The target is barrier-to-autointegration factor 1, from Rhabditida.

Target sequence: MSTSVKHREFIGEPMGDKEVTAIAGIGETYGKKLAEKGYDKAYVLLGQFLLLKKDQEIFIDWLKEEVGVSAQHGKNAAACLHEWTEQYM

Starting nanobody, with residues numbered sequentially along each chain: QVQLQESGGGLVQAGGSLRLSCTTSGLEFILLFVSWFRQAPGEEREFVGAILDFNGRTDYADSVKGRFTISRDNAKNTFYLQMNSLKTEDTAVYYCAAAVMPPSRGYIVEEYWGQGTQVTVSS

Every structure and binding effect described here is computed, and none has been measured.

Q: What does D59I do in the binder's CDR2?

A: The swap is predicted to be neutral, so the starting design remains the reference, the best design so far. Asp59 forms a salt bridge with target Lys53 and rests against target Leu51. Isoleucine gives up the bridge and only grazes that leucine, but binder Phe33 and Leu52 pick up packing elsewhere, which may offset the loss.

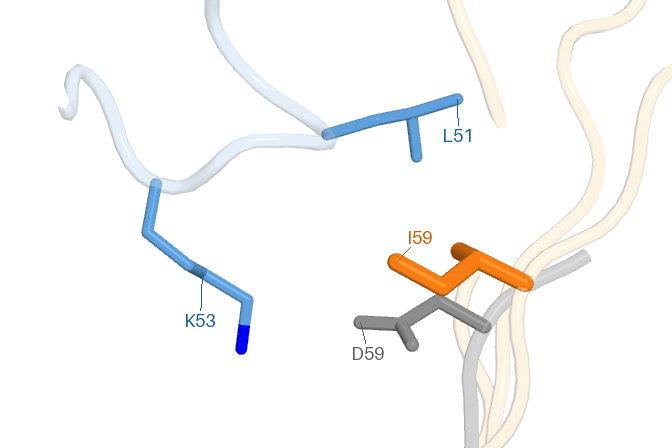
D59I near target Leu51 and Lys53, with the old side chain in gray, the new one in orange and target residues in blue. In every panel, a dashed line is a polar contact in that particular model; the text counts only contacts that most of the models share.

Q: How does A50F, also in CDR2, fare?

A: It is expected to hurt, and the reference stays. Binder Ala50 makes only glancing contact with target Leu51. The mutant cannot be placed on the target with confidence, so its contacts are unknown, but there may be too little room here for a phenyl ring.

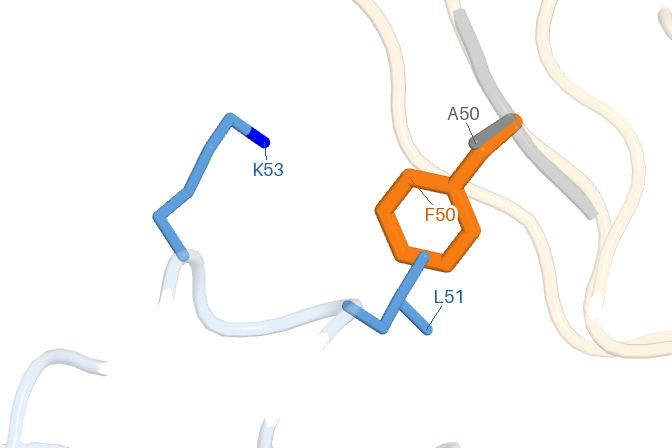
A50F laid onto the reference's pose, beside target Leu51 and Lys53.

Q: What happens with M101L in CDR3?

A: Predicted affinity is lower, and the binder keeps Met101, which lies against target Met15 and Tyr43. The leucine mutant yields no reliable model of the complex. Both side chains are hydrophobic, so the difference may be shape: methionine is longer and unbranched, and can bend to fit its neighbors.

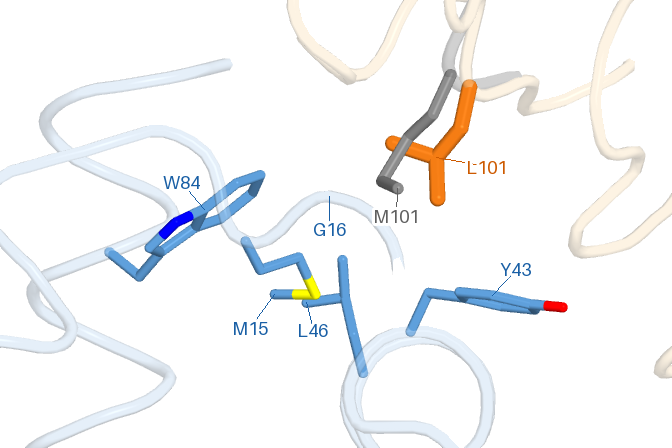
M101L among target Met15, Gly16, Tyr43, Leu46 and Trp84.

Q: What about G106A, further along CDR3?

A: This swap is computed to be unfavorable and is dropped. Binder Gly106 just brushes target Pro14, and with alanine the binding geometry becomes uncertain. So faint a contact explains little, though the loop may need a backbone bend that glycine makes more easily.

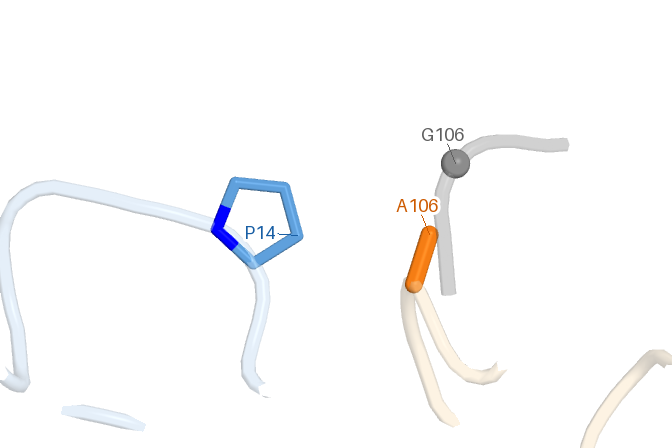
G106A next to target Pro14.

Q: What is the effect of F33E in CDR1?

A: It is predicted to be strongly deleterious, so Phe33 stays. The binder's ring sits against Leu50 on a target helix, and the glutamate mutant has no trustworthy placement. Bringing a carboxylate to this nonpolar surface would probably strip away its water without offering a partner for the charge.

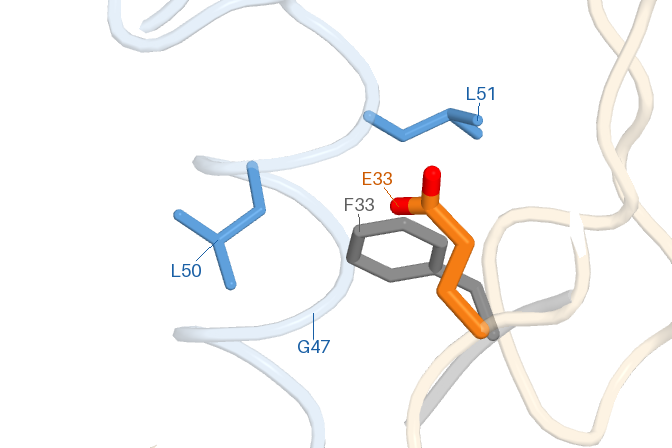
F33E laid onto the reference's pose, with target Gly47, Leu50 and Leu51.

Q: How does the binder respond to F54A in CDR2?

A: Predicted affinity is much higher, and this mutant becomes the reference. Phe54 contacts target Gly38, Tyr39 and Val44, while alanine keeps only Val44. Binder Asn55 also loses its hydrogen bond to target Tyr39, and Asp59 lets go of target Leu51 and Lys53.

In exchange, binder Phe33 gains target Gly47 and Leu51, and binder Ala50 closes onto that same leucine. The bulky ring may have been keeping the binder from settling against the helix, a reminder that a side chain can make contacts and still be in the way.

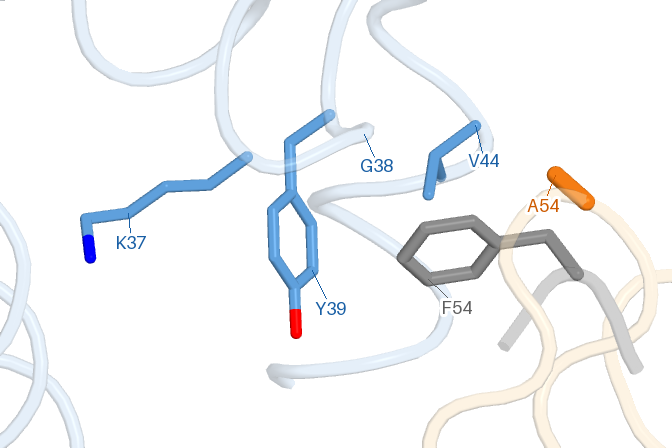
F54A beside target Lys37, Gly38, Tyr39 and Val44.

Q: With Ala54 in place, what does R57Y do in CDR2?

A: The swap is expected to help, and it joins the reference. Arg57 has a salt bridge to target Glu66 and both touches and hydrogen-bonds to target Tyr39, but it also sits near the positive charge of target Lys37. Tyrosine lies instead against target Gln48, Leu51 and Trp62.

Binder Phe47, in the framework, gains contact with target Lys53. Binder Asn55 trades its hold on target Gly38 for hydrogen bonds to Tyr39 and the Lys37 backbone. Aromatic packing and relief from charge repulsion plausibly outweigh the lost salt bridge.

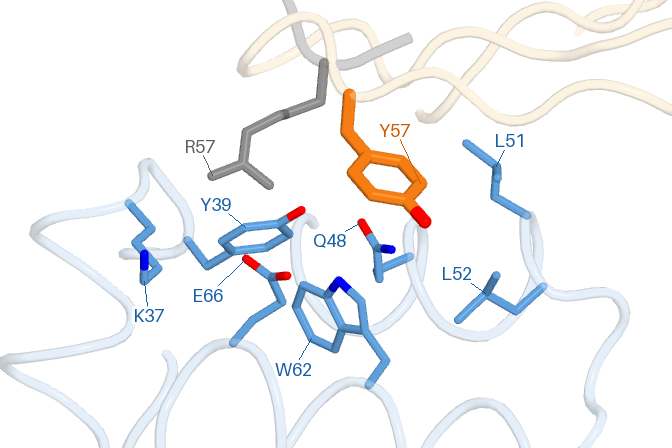
R57Y with target Lys37, Tyr39, Gln48, Leu51, Trp62 and Glu66.

Q: And Y57E at the same position?

A: It is computed to be highly unfavorable, and tyrosine is retained. Glutamate leaves target Gln48, Leu51 and Trp62 and hardly reaches Tyr39. Binder Asn55 loses its grip on Tyr39 and Phe47 comes off target Lys53, despite new contacts with target Gly38 and Met15. Removing the positive charge is evidently not enough, and the position seems to need a ring to cover the patch.

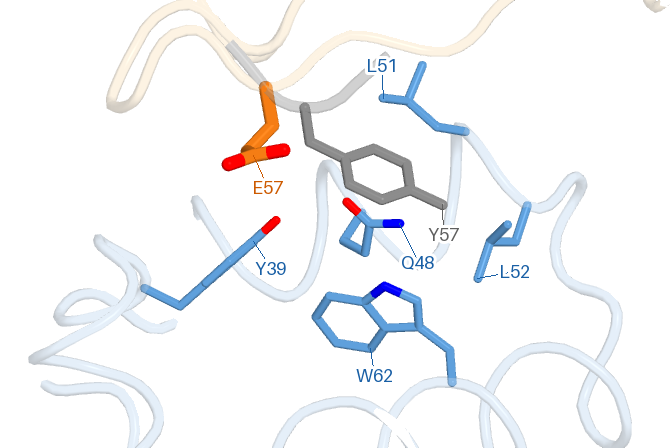
Y57E near target Tyr39, Gln48, Leu51 and Trp62.

Q: Back in CDR1, how does F33W compare?

A: Predicted affinity is far lower, so the reference is unchanged. Tryptophan meets the same target residues as phenylalanine: Gly47, Leu50 and Leu51. Although binder Met101 gains target Met15, binder Phe47, Ala50 and Tyr57 lose target Lys53, Leu51 and Trp62, respectively. The larger ring may wedge the surfaces apart. Together with F33E, this suggests a site that selects for both hydrophobicity and size.

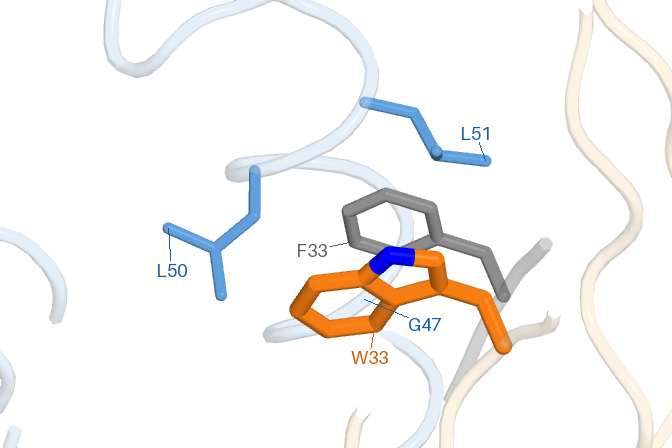
F33W against target Gly47, Leu50 and Leu51.

Q: What comes of L52T in the binder's CDR2?

A: The swap is predicted to be deleterious and is set aside. Binder Leu52 nestles against target Tyr39, Gly47 and Leu51, while threonine only skims Gly47, Gln48 and Leu51. A helical glycine leaves a hollow that a partner's side chain can fill, and the shorter, more polar threonine probably leaves it partly empty.

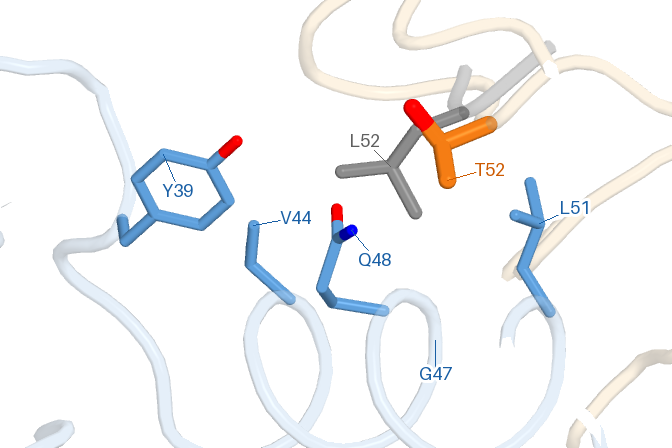
L52T with target Tyr39, Val44, Gly47, Gln48 and Leu51.

Q: How about L52R?

A: This one is expected to hurt badly, and the binder again keeps leucine. With arginine there is no dependable model of the complex to inspect. It has length to spare, but its charged tip is likely a poor match for the largely nonpolar hollow lined by target Tyr39, Gly47 and Leu51.

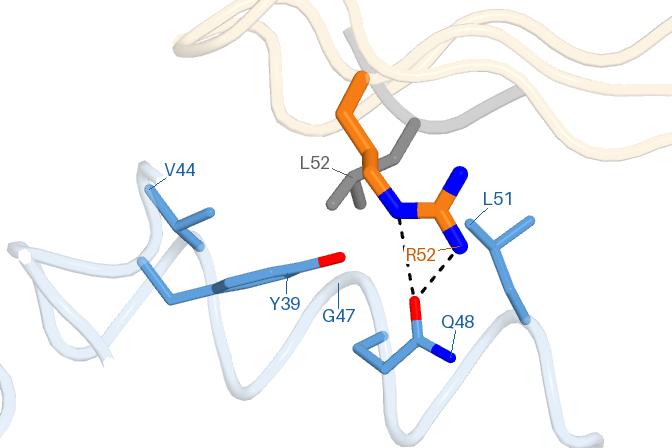
L52R among target Tyr39, Val44, Gly47, Gln48 and Leu51.

Q: What does Y107W do in CDR3?

A: It is predicted to be beneficial, and Trp107 enters the reference alongside Ala54 and Tyr57. Tyrosine rests on Gly16 in a target loop. Tryptophan keeps that contact and extends to target Asp17 and Tyr43, while binder Met101 gains target Met15. Glycine leaves its backbone exposed to a flat ring, and the broader indole appears to span from that loop to the neighboring helix.

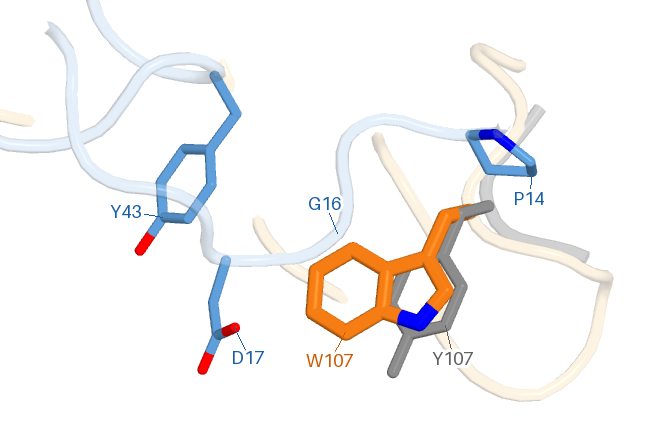
Y107W beside target Pro14, Gly16, Asp17 and Tyr43.

Q: What follows from W107A?

A: Predicted affinity falls, so tryptophan stays. Alanine touches target Pro14 but gives up Gly16, Asp17 and Tyr43, and binder Met101 loses target Met15. This supports the idea that a broad ring is useful here, both for its own contacts and perhaps for positioning the rest of CDR3.

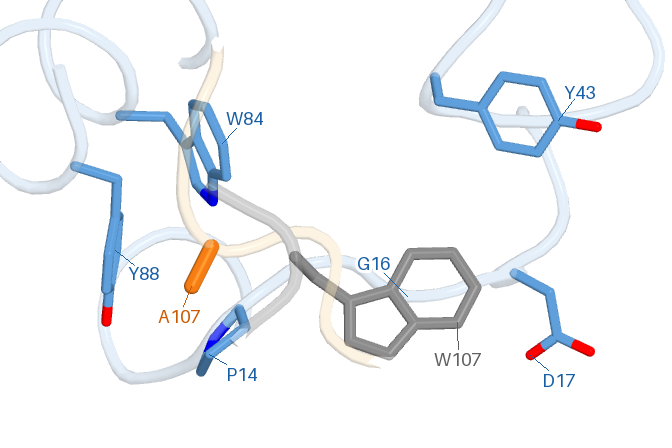
W107A with target Pro14, Gly16, Asp17, Tyr43, Trp84 and Tyr88.

Q: How does L32I play out in CDR1?

A: The swap is computed to be unfavorable and is not kept. Binder Leu32 fits against target Tyr43 and Gly47, whereas isoleucine makes only light contact with those residues and Leu46. Binder Asn55 gains target Gly38, but Tyr57 loses target Trp62, Trp107 loses target Asp17, and the Asp59 salt bridge to target Lys53 breaks. Moving the branch closer to the backbone seems enough to shift how the binder sits.

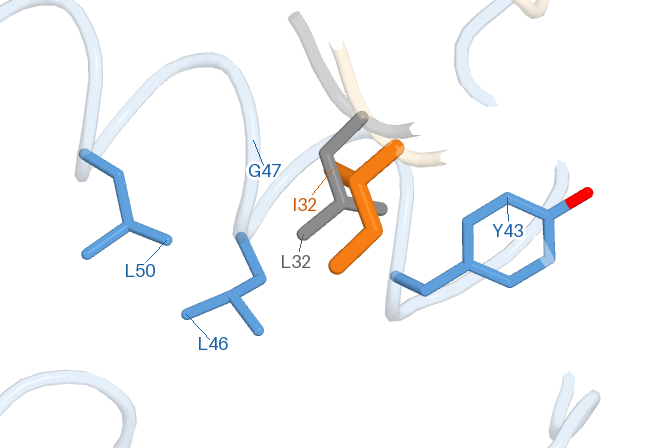
L32I near target Tyr43, Leu46, Gly47 and Leu50.

Q: What does Y57F change in CDR2?

A: Predicted affinity is about the same, and the reference keeps tyrosine. Phenylalanine preserves the contacts with target Gln48, Leu51 and Trp62 and adds the target's Leu52. The hydroxyl therefore looks dispensable, with the ring doing the work.

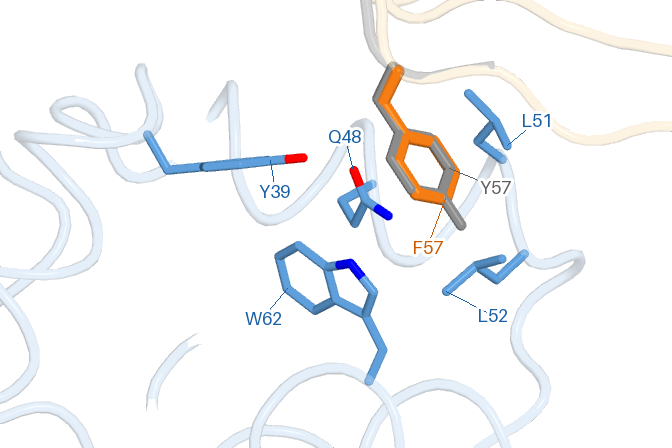
Y57F with target Tyr39, Gln48, Leu51, Leu52 and Trp62.

Q: What is the result of I51V in the binder's CDR2?

A: It is predicted to be neutral, and the swap is not adopted. Binder Ile51 lies just within reach of target Leu51, as does valine. Trimming a carbon from a side chain so little involved in the interface apparently matters little.

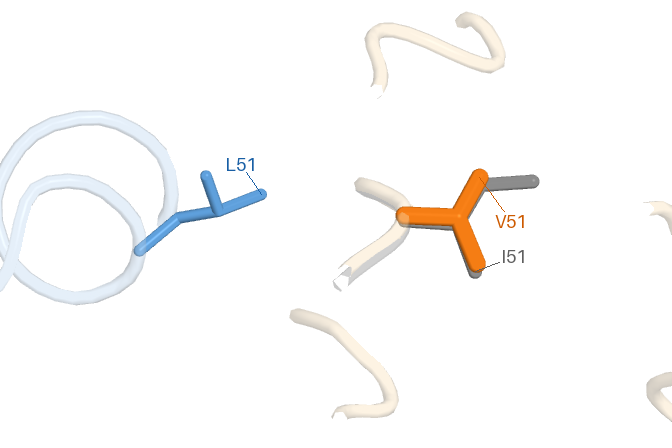
I51V next to target Leu51.

Q: And L52I, one residue along?

A: It is expected to hurt, leaving leucine in place. Isoleucine holds on to target Gly47 and Leu51 but misses Tyr39. New contacts form with target Pro14, Gly38 and Leu51, yet binder Leu32 loses target Gly47, Tyr57 loses target Trp62, and Asp59 loses its salt bridge. Taken with threonine and arginine, this suggests that the hollow needs leucine's shape as well as its nonpolar character.

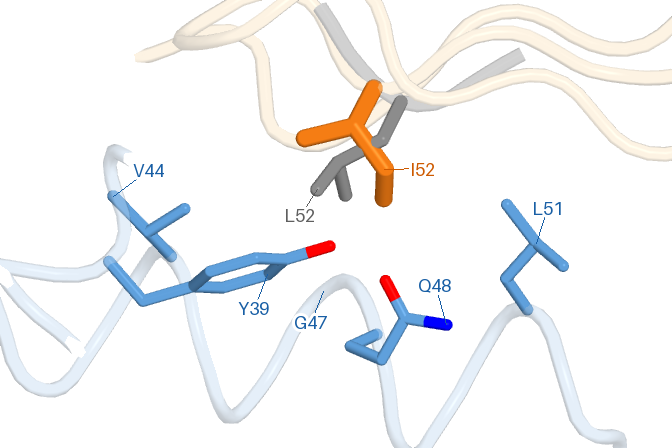
L52I with target Tyr39, Val44, Gly47, Gln48 and Leu51.

Q: How does N55L fare in CDR2?

A: The swap is predicted to be severely deleterious, so Asn55 remains. Its amide hydrogen-bonds to target Tyr39 and the backbone of Lys37. Leucine can lean against target Gly38 and Tyr39, but its side chain can form neither bond. Binder Leu32, Leu52 and Val109 also lose target Gly47, Leu51 and Leu50, respectively, so this polar anchor may help align the whole interface.

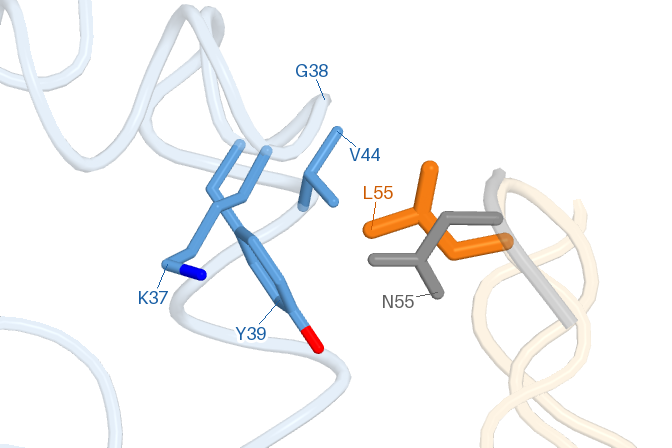
N55L beside target Lys37, Gly38, Tyr39 and Val44.

Q: What does I108F do in CDR3?

A: Its computed effect is neutral, and the reference stands. Binder Ile108 makes marginal contact with target Tyr88, and phenylalanine lies more fully against it. The extra packing brings no clear predicted gain, and the contacts alone do not say why.

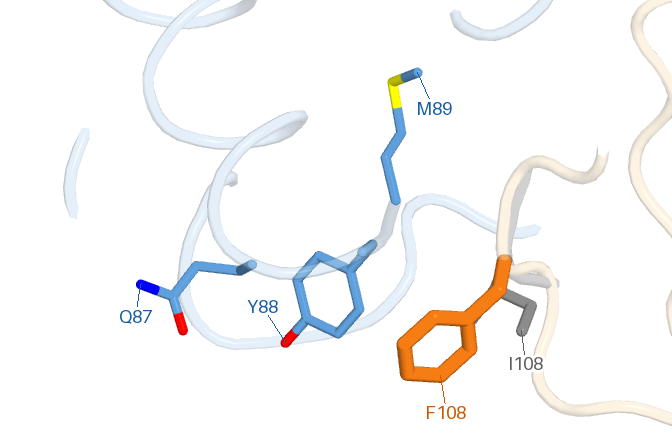
I108F near target Gln87, Tyr88 and Met89.

The best design overall is F54A/R57Y/Y107W, with a confidently modelled interface and much higher predicted affinity than the start.

Its sequence: QVQLQESGGGLVQAGGSLRLSCTTSGLEFILLFVSWFRQAPGEEREFVGAILDANGYTDYADSVKGRFTISRDNAKNTFYLQMNSLKTEDTAVYYCAAAVMPPSRGWIVEEYWGQGTQVTVSS

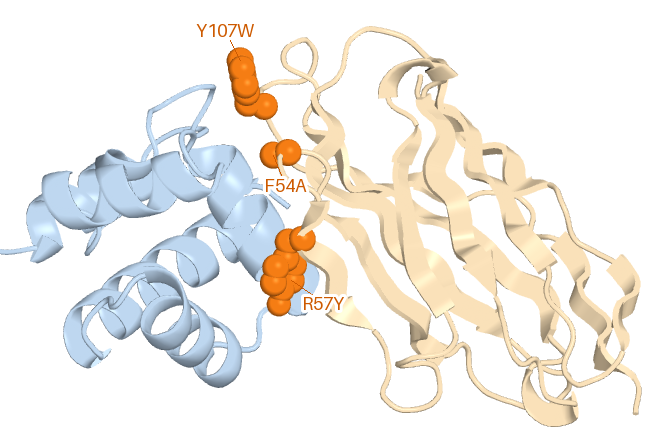
The whole final complex, with the target in pale blue, the binder in pale orange and the side chains that differ from the start as orange spheres.

The predictions favor a binder that lays closely fitted hydrophobic side chains along the target helix bearing Tyr43, Gly47, Leu50 and Leu51. That means leucine at binder positions 32 and 52, phenylalanine at 33 and methionine at 101, with small alanines at 50 and 54 and glycine at 106.

Around this core, they favor tyrosine or phenylalanine at binder position 57 against target Gln48, Leu51 and Trp62, and tryptophan at 107 across target Gly16, Asp17 and Tyr43. Binder Asn55 supplies hydrogen bonds to target Tyr39 and the Lys37 backbone. Binder Ile30 and Val109 also contribute contacts, the latter including a backbone hydrogen bond to target Tyr88, though neither was varied. Positions 51, 59 and 108 each tolerate the swap tried.

The predictions count against a charge at binder positions 33, 52 or 57, extra bulk at 33, 50 or 54, trimming 107 to alanine, and replacing the amide at 55 with a hydrophobic group. Even exchanging leucine for isoleucine at 32 or 52 is expected to weaken binding, so on this surface shape appears to matter alongside hydrophobicity.